Substitutions in a nanobody against a Roadblock/LAMTOR2 domain protein

The starting design is a nanobody that sits across a helix and a strand of its target, a Roadblock/LAMTOR2 domain-containing protein from Oceanospirillaceae. All structures and binding outcomes here are computed, and none has been tested experimentally.

Target: MSDLLGSVDKEGLVLCSCVLKGKQVVTSSFGKKVRNHETIAKQTFSYIFLNVSKHKSKHNEAHLEIGDKRLSGFLLKADTVLVCLSDKETSVTQVRAHIKQIQSKVLQAEVERMLA

Starting design: QVQLVETGGGLVQAGGSLRLSCAASGRTFGIALMAWFRQAPGTEREFVALILGNGDPAYADSVKGRFVISRDNDKNMAYLQMNSLKSEDTAIYYCGAWKEWGDSLTIRLDELDYWGQGTQVTVSS

Predicted complex (target, then binder):
């Protein structure tokens, strides 16, 4: 199996990534040095995207900046969020474009394989 | 339109405990996130802990297991219980809040919408 996160992770753009299903991290390339960022993303994006109907949000993505890093959450389906970690200076537009290009692959591979 | 006031700072010996409070007033409906940051002299402001409207918390590694954040949505309060305090915990502690979501794509945790004036915590060794 090709690691799904291996396709998402990209030098100079996406430092690491994870998939949230509900409040659970179901797969992750976050290492020990960025475990704080993973936890922040888990709690924040679970909260944001779980409450989408209450927010009346028009968007299926959100971003969280802290220090020199950005966490980006992309809603793949109702309870599934792809999280990317990038340097803060990295273009959000380039990250979004990268994720859009592989989004159907990410959805098929991770959701079907990793939802067990 | 939201004012935040931190209380509970002071001088405490290493190994001791202290509880900080953050009171929000004004147009407090819809505060989605409250957080604590700290800044010691000569250093950059450092994330300590956050808590979402549903009570879910996140912590910096440096305080995990020692600090507990909580909130009372009815009273518009956030609390930071600080246990097993160390000299490196000495800092001015700031409470911040963010209430905008929905149309907002980005939350800047270092630059939240509302901040208090800070409360000094000093841990003597």
């Amino acid at each position: 199996m090709s690691d799904l996160l291996g396709s998402v992770d990209k030098e100079g753009l996406v430092l690491c990534s994870c998939v949230l299903k509900g409040k659970q991290v179901v797969t992750s390339s976050f290492g020990k040095k960025v475990r704080n960022h993973e936890t922040i993303a888990k709690q924040t994006f679970s909260y944001i995207f779980l409450n989408v109907s209450k927010h009346k949000s028009k968007h299926n993505e959100a971003h969280l900046e802290i220090g020199d890093k950005r966490l980006s959450g992309f809603l793949l389906k109702a309870d599934t969020v792809l999280v990317c970690l990038s340097d803060k200076e990295t273009s959000v537009t380039q990250v979004r474009a990268h994720i859009k290009q592989i989004q159907s692959k990410v959805l098929q591979a991770e959701v079907e394989r990793m939802l067990a | 339109q939201v004012q935040l006031v931190e209380t509970g700072g002071g001088l405490v010996q290493a190994g001791g405990s202290l509880r900080l409070s953050c009171a929000a007033s004004g147009r407090t409906f819809g505060i989605a996130l409250m957080a604590w940051f700290r800044q010691a002299p000569g250093t950059e402001r450092e994330f300590v802990a956050l808590i979402l409207g549903n009570g879910d918390p996140a912590y910096a590694d440096s305080v995990k297991g020692r600090f507990v954040i909580s909130r009372d949505n009815d009273k518009n309060m956030a609390y930071l219980q600080m246990n097993s305090l160390k000299s490196e915990d000495t800092a001015i502690y700031y409470c911040g809040a963010w209430k905008e979501w929905g149309d907002s794509l980005t939350i800047r945790l270092d630059e939240l919408d509302y901040w208090g004036q800070g409360t000094q915590v000093t841990v003597s060794s």

Numbering is sequential along each chain, not by an antibody scheme. The binder's CDR2 rests on the target helix at I40, Q43 and Y47, with help from the framework at N36 and I40. CDR3 runs beside the target strand from H63 to I66, pairing backbone to backbone. Each candidate makes substitutions in the best design so far and is compared with it.

What follows from L to I at position 105 and D to E at position 110? L105 touches target H59 and bonds to the H63 backbone; D110 contacts target I66 and the G67 backbone.

Result: Predicted affinity is higher, and both substitutions are kept. E110 preserves the old contacts, while I105 adds target I48 and A62, perhaps because its branched shape fits better between helix and strand.

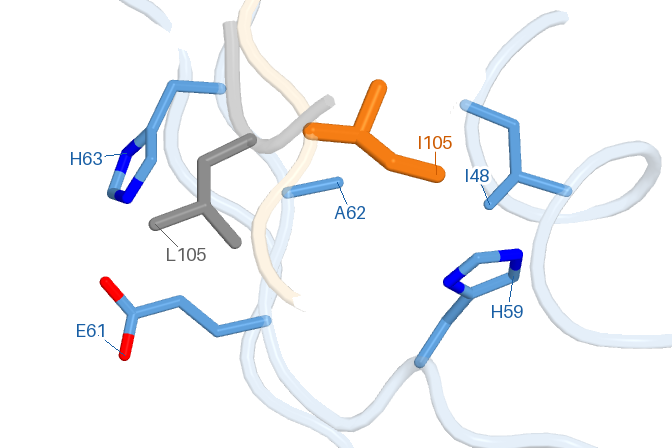
L to I at 105 near target I48, H59, A62 and H63, with the old side chain gray, the new one orange and target residues blue. Throughout, dashed lines are the polar contacts of just the one model drawn; only those that persist from model to model count as bonds in the text.

How do A to F at position 32 and D to Q at position 103 fare? A32 lies against target Y47, and D103 grazes target H59.

Result: The pair is computed to be unfavorable. F32 adds target I48 and Q103 makes a backbone hydrogen bond with H59, so the contacts do not explain the decline.

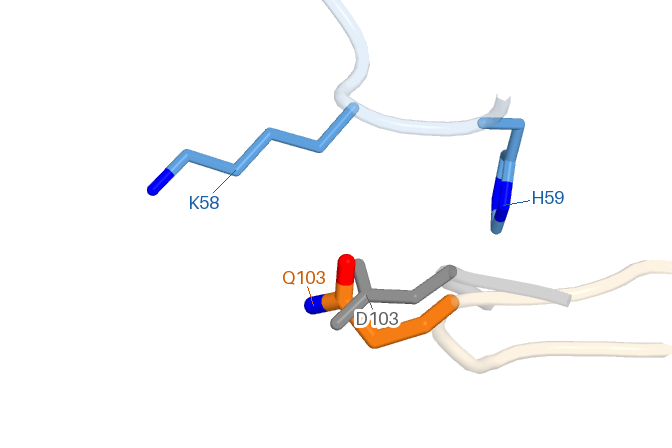
D to Q at 103 beside target K58 and H59.

What about G to I at position 102 with D to L at position 103? G102 has a backbone hydrogen bond with target H59, which D103 only brushes.

Result: This is a poorer predicted binder. I102 loses the bond and L103 gains nothing. The loop may need glycine's flexibility.

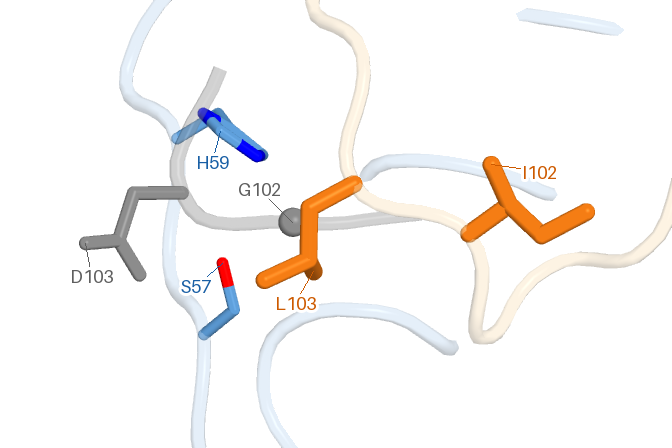
G to I at 102 and D to L at 103, overlaid near target S57 and H59.

How do W to F at position 101 and E to D at position 110 compare? W101 has no stable contact, while E110 engages target I66 and G67.

Result: Predicted affinity is much lower. F101 makes no lasting contact, and D110 only skims target E65 and G67. Aspartate held its contacts in the starting design, so its shortness is probably not the whole explanation.

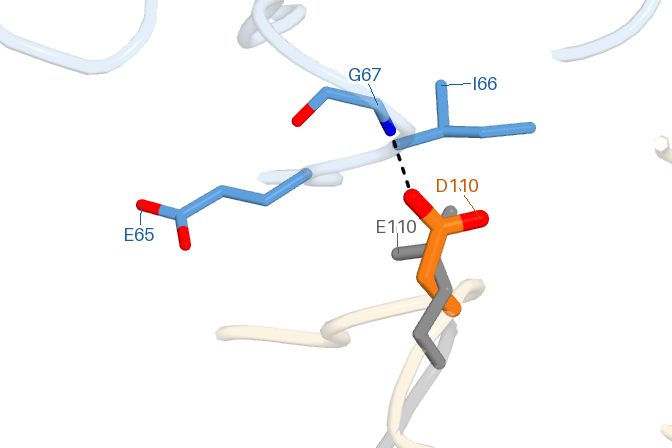
E to D at 110 with target E65, I66 and G67.

What happens with A to E at position 32 and D to Y at position 103? A32 touches target Y47, and D103 is at the edge of target H59.

Result: The substitutions are predicted to be damaging, although E32 hydrogen-bonds to Y47 and Y103 forms a backbone bond with H59. The contacts leave this unexplained.

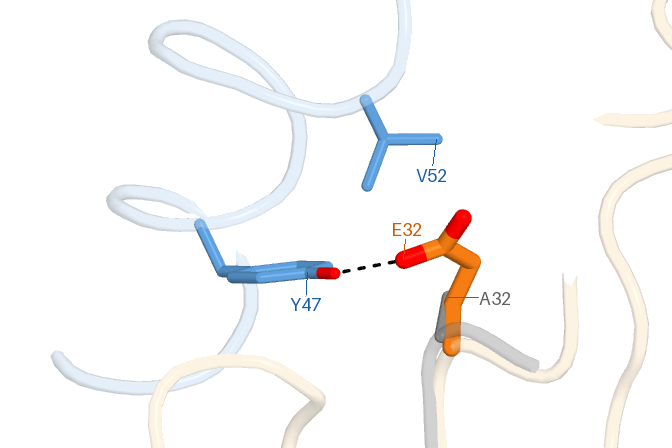
A to E at 32 near target Y47 and V52.

What is the effect of L to A at position 52 and T to S at position 106? L52 covers target Q43, T44 and Y47; T106 rests on target H63.

Result: The candidate is a far poorer predicted binder, with no reliable placement. Both side chains shrink, and losing leucine's cover of the helix is a plausible cause.

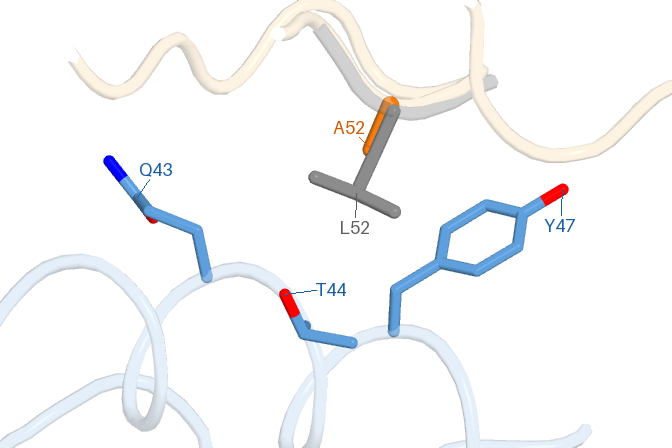
L to A at 52, overlaid on the earlier pose by target Q43, T44 and Y47.

How do L to F at position 52 and D to S at position 56 fare? L52 meets target Q43, T44 and Y47, while D56 touches target Q43 and forms a salt bridge with K23.

Result: The pair is predicted to be advantageous and is carried forward. F52 covers the same residues, and its broad ring may pack more fully. S56 stays on Q43, and the salt bridge appears dispensable.

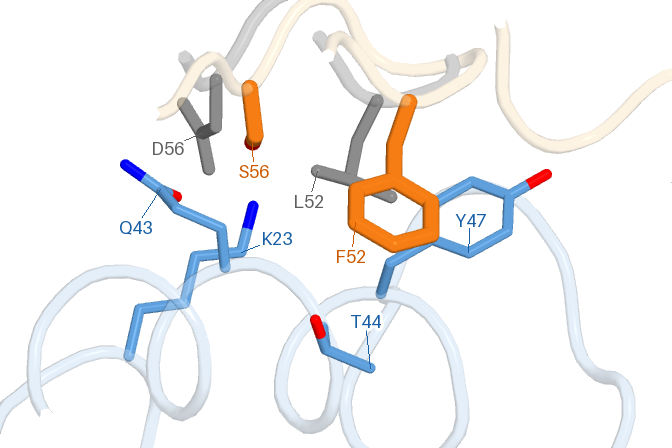
L to F at 52 and D to S at 56 with target K23, Q43, T44 and Y47.

What comes of Y to F at position 59 and E to H at position 110? Y59 has a backbone hydrogen bond with target N36, and E110 holds target I66 and G67.

Result: The change is computed to be strongly unfavorable. The pose shifts, F59 loses contact and H110 just brushes target E65. Backbone bonds to target Q43 and H63 also go, suggesting that both loops are disturbed.

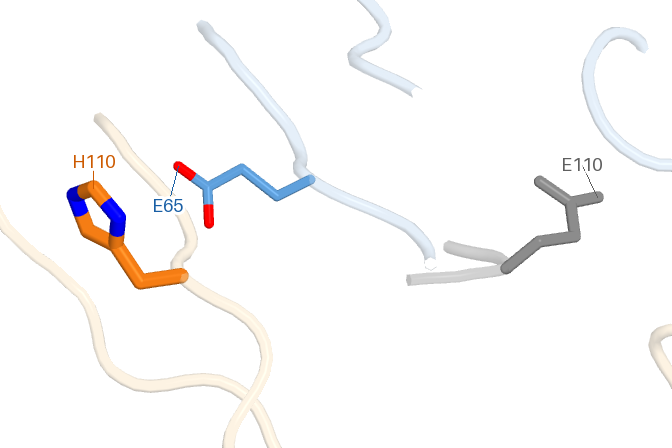
E to H at 110, overlaid near target E65.

What about I to H at position 105 and L to W at position 109? I105 touches target H59 and E61, and L109 lies on target L64 and I66; both pair with the strand's backbone.

Result: Predicted affinity falls sharply, and no dependable pose emerges. These rings may be too bulky to let the backbones pair.

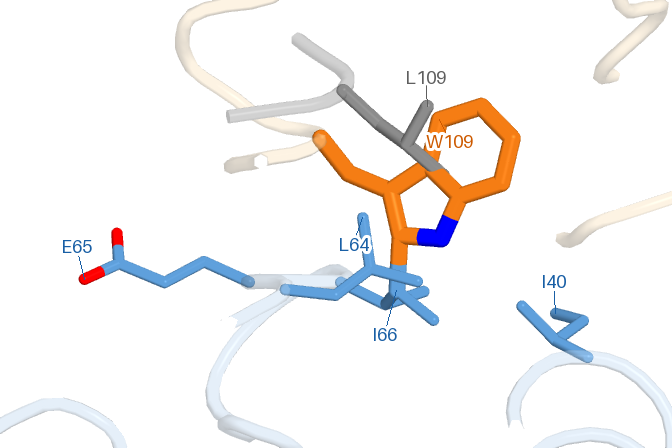
L to W at 109 among target I40, L64, E65 and I66.

What follows from G to D at position 53 and I to S at position 105? G53 grazes target Y47; I105 meets target H59 and E61 and bonds to H63.

Result: The pair is predicted to be severely damaging. In a different pose, D53 has no stable contact and S105 pairs with target N60 instead. Isoleucine's nonpolar bulk may help keep the strands aligned.

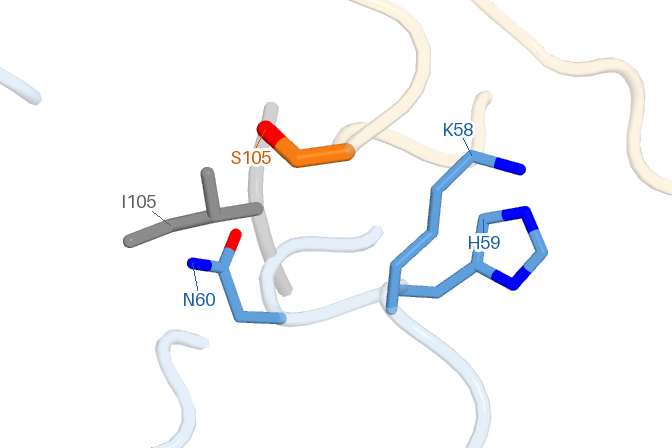
I to S at 105, overlaid near target K58, H59 and N60.

How do F to G at position 52 and E to Y at position 100 compare? F52 spans target Q43, T44 and Y47, while E100 lightly touches target Y47 and K54.

Result: This is a much poorer predicted binder that finds no convincing pose. As with alanine, stripping position 52 probably removes a support on the helix.

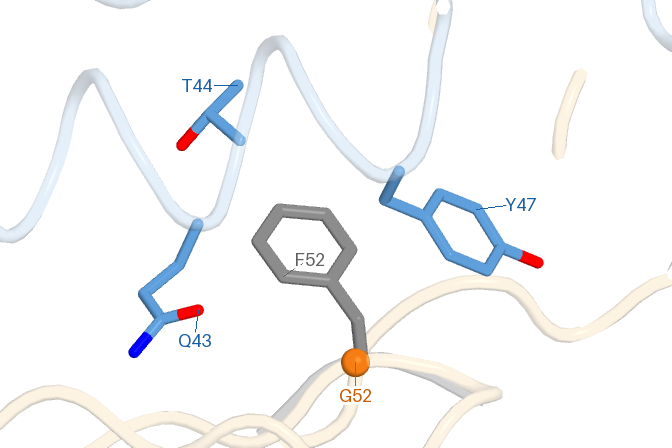
F to G at 52, overlaid on the earlier pose by target Q43, T44 and Y47.

What happens with P to H at position 57 and Y to V at position 59? They make backbone hydrogen bonds with target Q43 and N36, respectively.

Result: The pair is computed to be favorable and joins the best design so far. H57 keeps its bond, V59 merely skims N36, and binder S56 gains a hydrogen bond to Q43. Removing proline may let CDR2 settle, though neither substitution is tested alone.

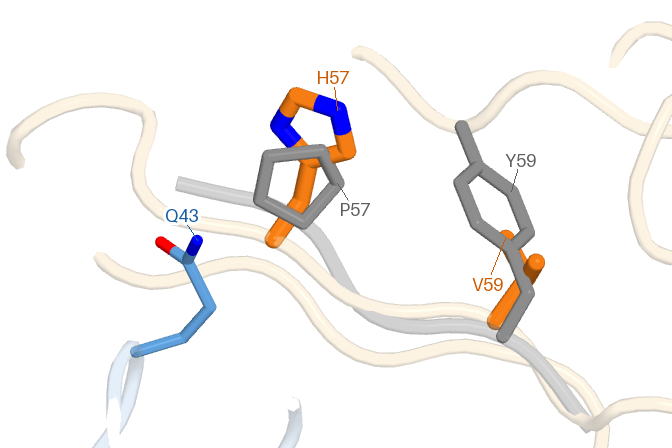
P to H at 57 and Y to V at 59 with target Q43.

What is the effect of A to W at position 32 and G to N at position 53? A32 rests on target Y47, which G53 only grazes.

Result: Predicted affinity is far lower. The binder docks differently, with W32 on target I48 and N53 lacking a steady partner. There may be little room beside Y47.

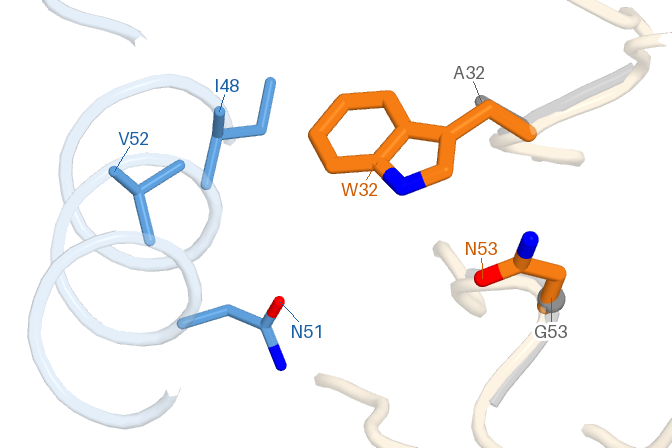
A to W at 32 and G to N at 53, overlaid near target I48, N51 and V52.

How does A to W at position 32 fare with W to L at position 101? A32 contacts target Y47, and W101 now lies against target H55 and H59.

Result: The candidate is predicted to be heavily damaged. W32 touches Y47 and I48, but L101 loses contact, and the pose shifts, costing F52 and S56 contacts with target Q43. Crowding at 32 or lost packing at 101 could be responsible.

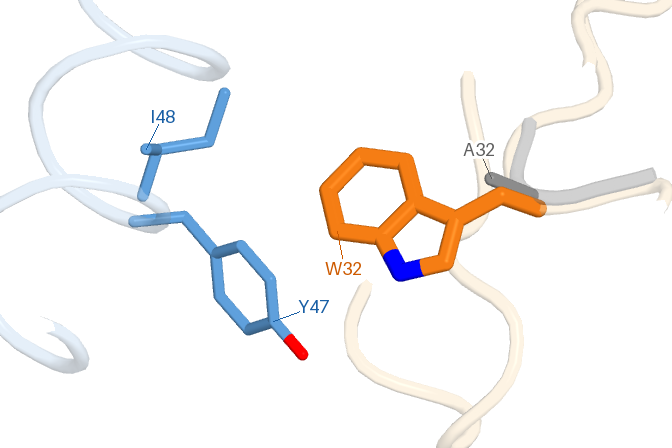
A to W at 32, overlaid near target Y47 and I48.

What about R to Q at position 108 and E to L at position 110? R108 forms a salt bridge with target E65, and E110 engages target I66 and G67.

Result: The pair is computed to be very unfavorable. In a new pose, Q108 brushes target H59 and E61 while L110 lands on target I48. The lost polar contacts probably helped to position CDR3.

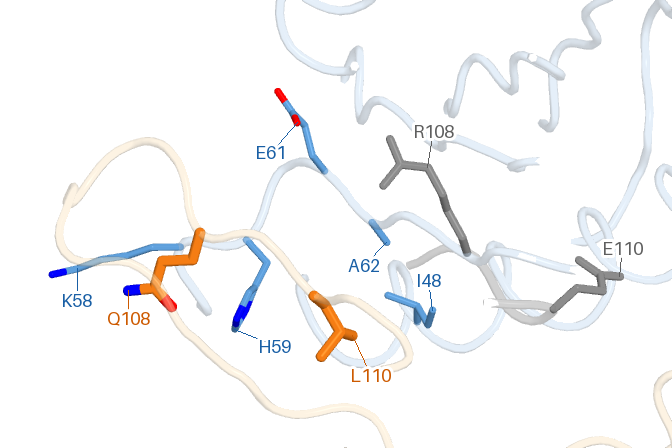
R to Q at 108 and E to L at 110, overlaid near target I48, H59 and E61.

What comes of F to E at position 52 and I to Q at position 107? F52 covers target Q43, T44 and Y47; I107 touches target L64 and pairs with the H63 and E65 backbone.

Result: Predicted affinity drops steeply. The binder relocates, with E52 forming a salt bridge to target K56 and Q107 pairing with target N60. Polar side chains seem ill suited to the original packing sites.

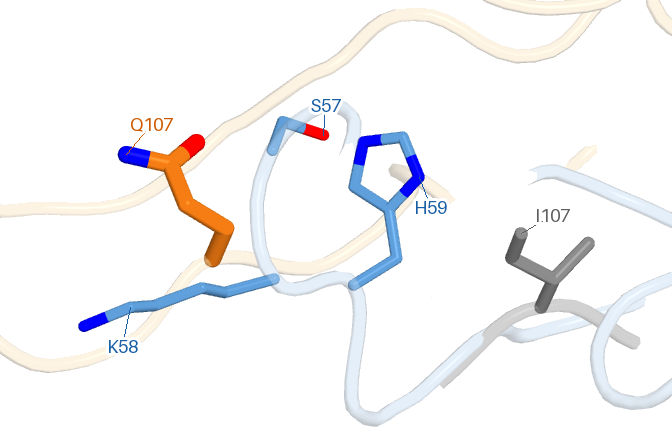
I to Q at 107, overlaid near target S57, K58 and H59.

How do L to H at position 109 and E to Q at position 110 compare? L109 lies on target L64 and I66 and bonds to the E65 backbone; E110 holds target I66 and G67.

Result: This is a far poorer predicted binder, in a different pose. H109 hydrogen-bonds to E65 but leaves the hydrophobic patch, and Q110 loses contact, which likely loosens the grip on the strand.

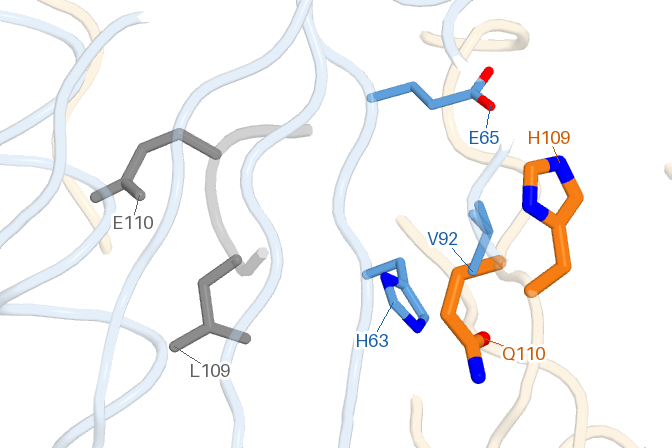
L to H at 109 and E to Q at 110, overlaid near target H63, E65 and V92.

The best design overall carries F52, S56, H57, V59, I105 and E110. It has a confidently modelled interface and is a far better predicted binder than the start.

Final design: QVQLVETGGGLVQAGGSLRLSCAASGRTFGIALMAWFRQAPGTEREFVALIFGNGSHAVADSVKGRFVISRDNDKNMAYLQMNSLKSEDTAIYYCGAWKEWGDSITIRLEELDYWGQGTQVTVSS

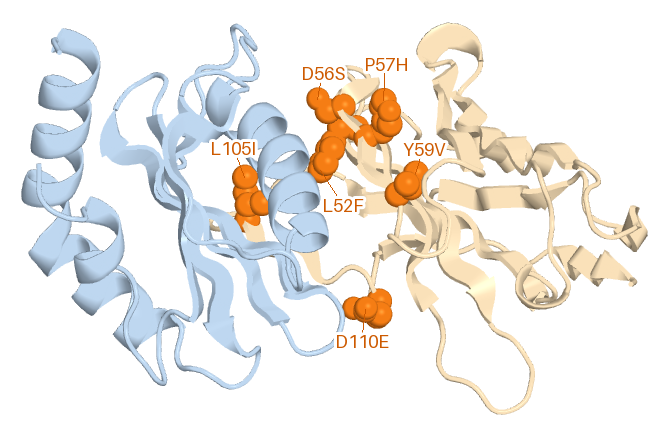
The whole final complex, with the target pale blue, the binder pale orange and side chains that differ from the start as orange spheres.

Since substitutions come in pairs, single-position lessons are inferences. On the helix, the predictions favor a large hydrophobic side chain at binder position 52 over target Q43, T44 and Y47, hydrogen bonds from 56 and 57 to Q43, and small residues at 32 and 53. On the strand, they favor backbone pairing supported by aliphatic side chains at 105, 107 and 109, arginine at 108 facing target E65, and glutamate at 110 by I66 and G67. W101, G102 and D103 are best retained near target H59. The predictions disfavor shrinking 52, enlarging 32, and placing polar or bulky residues at the aliphatic positions, even where new contacts appear.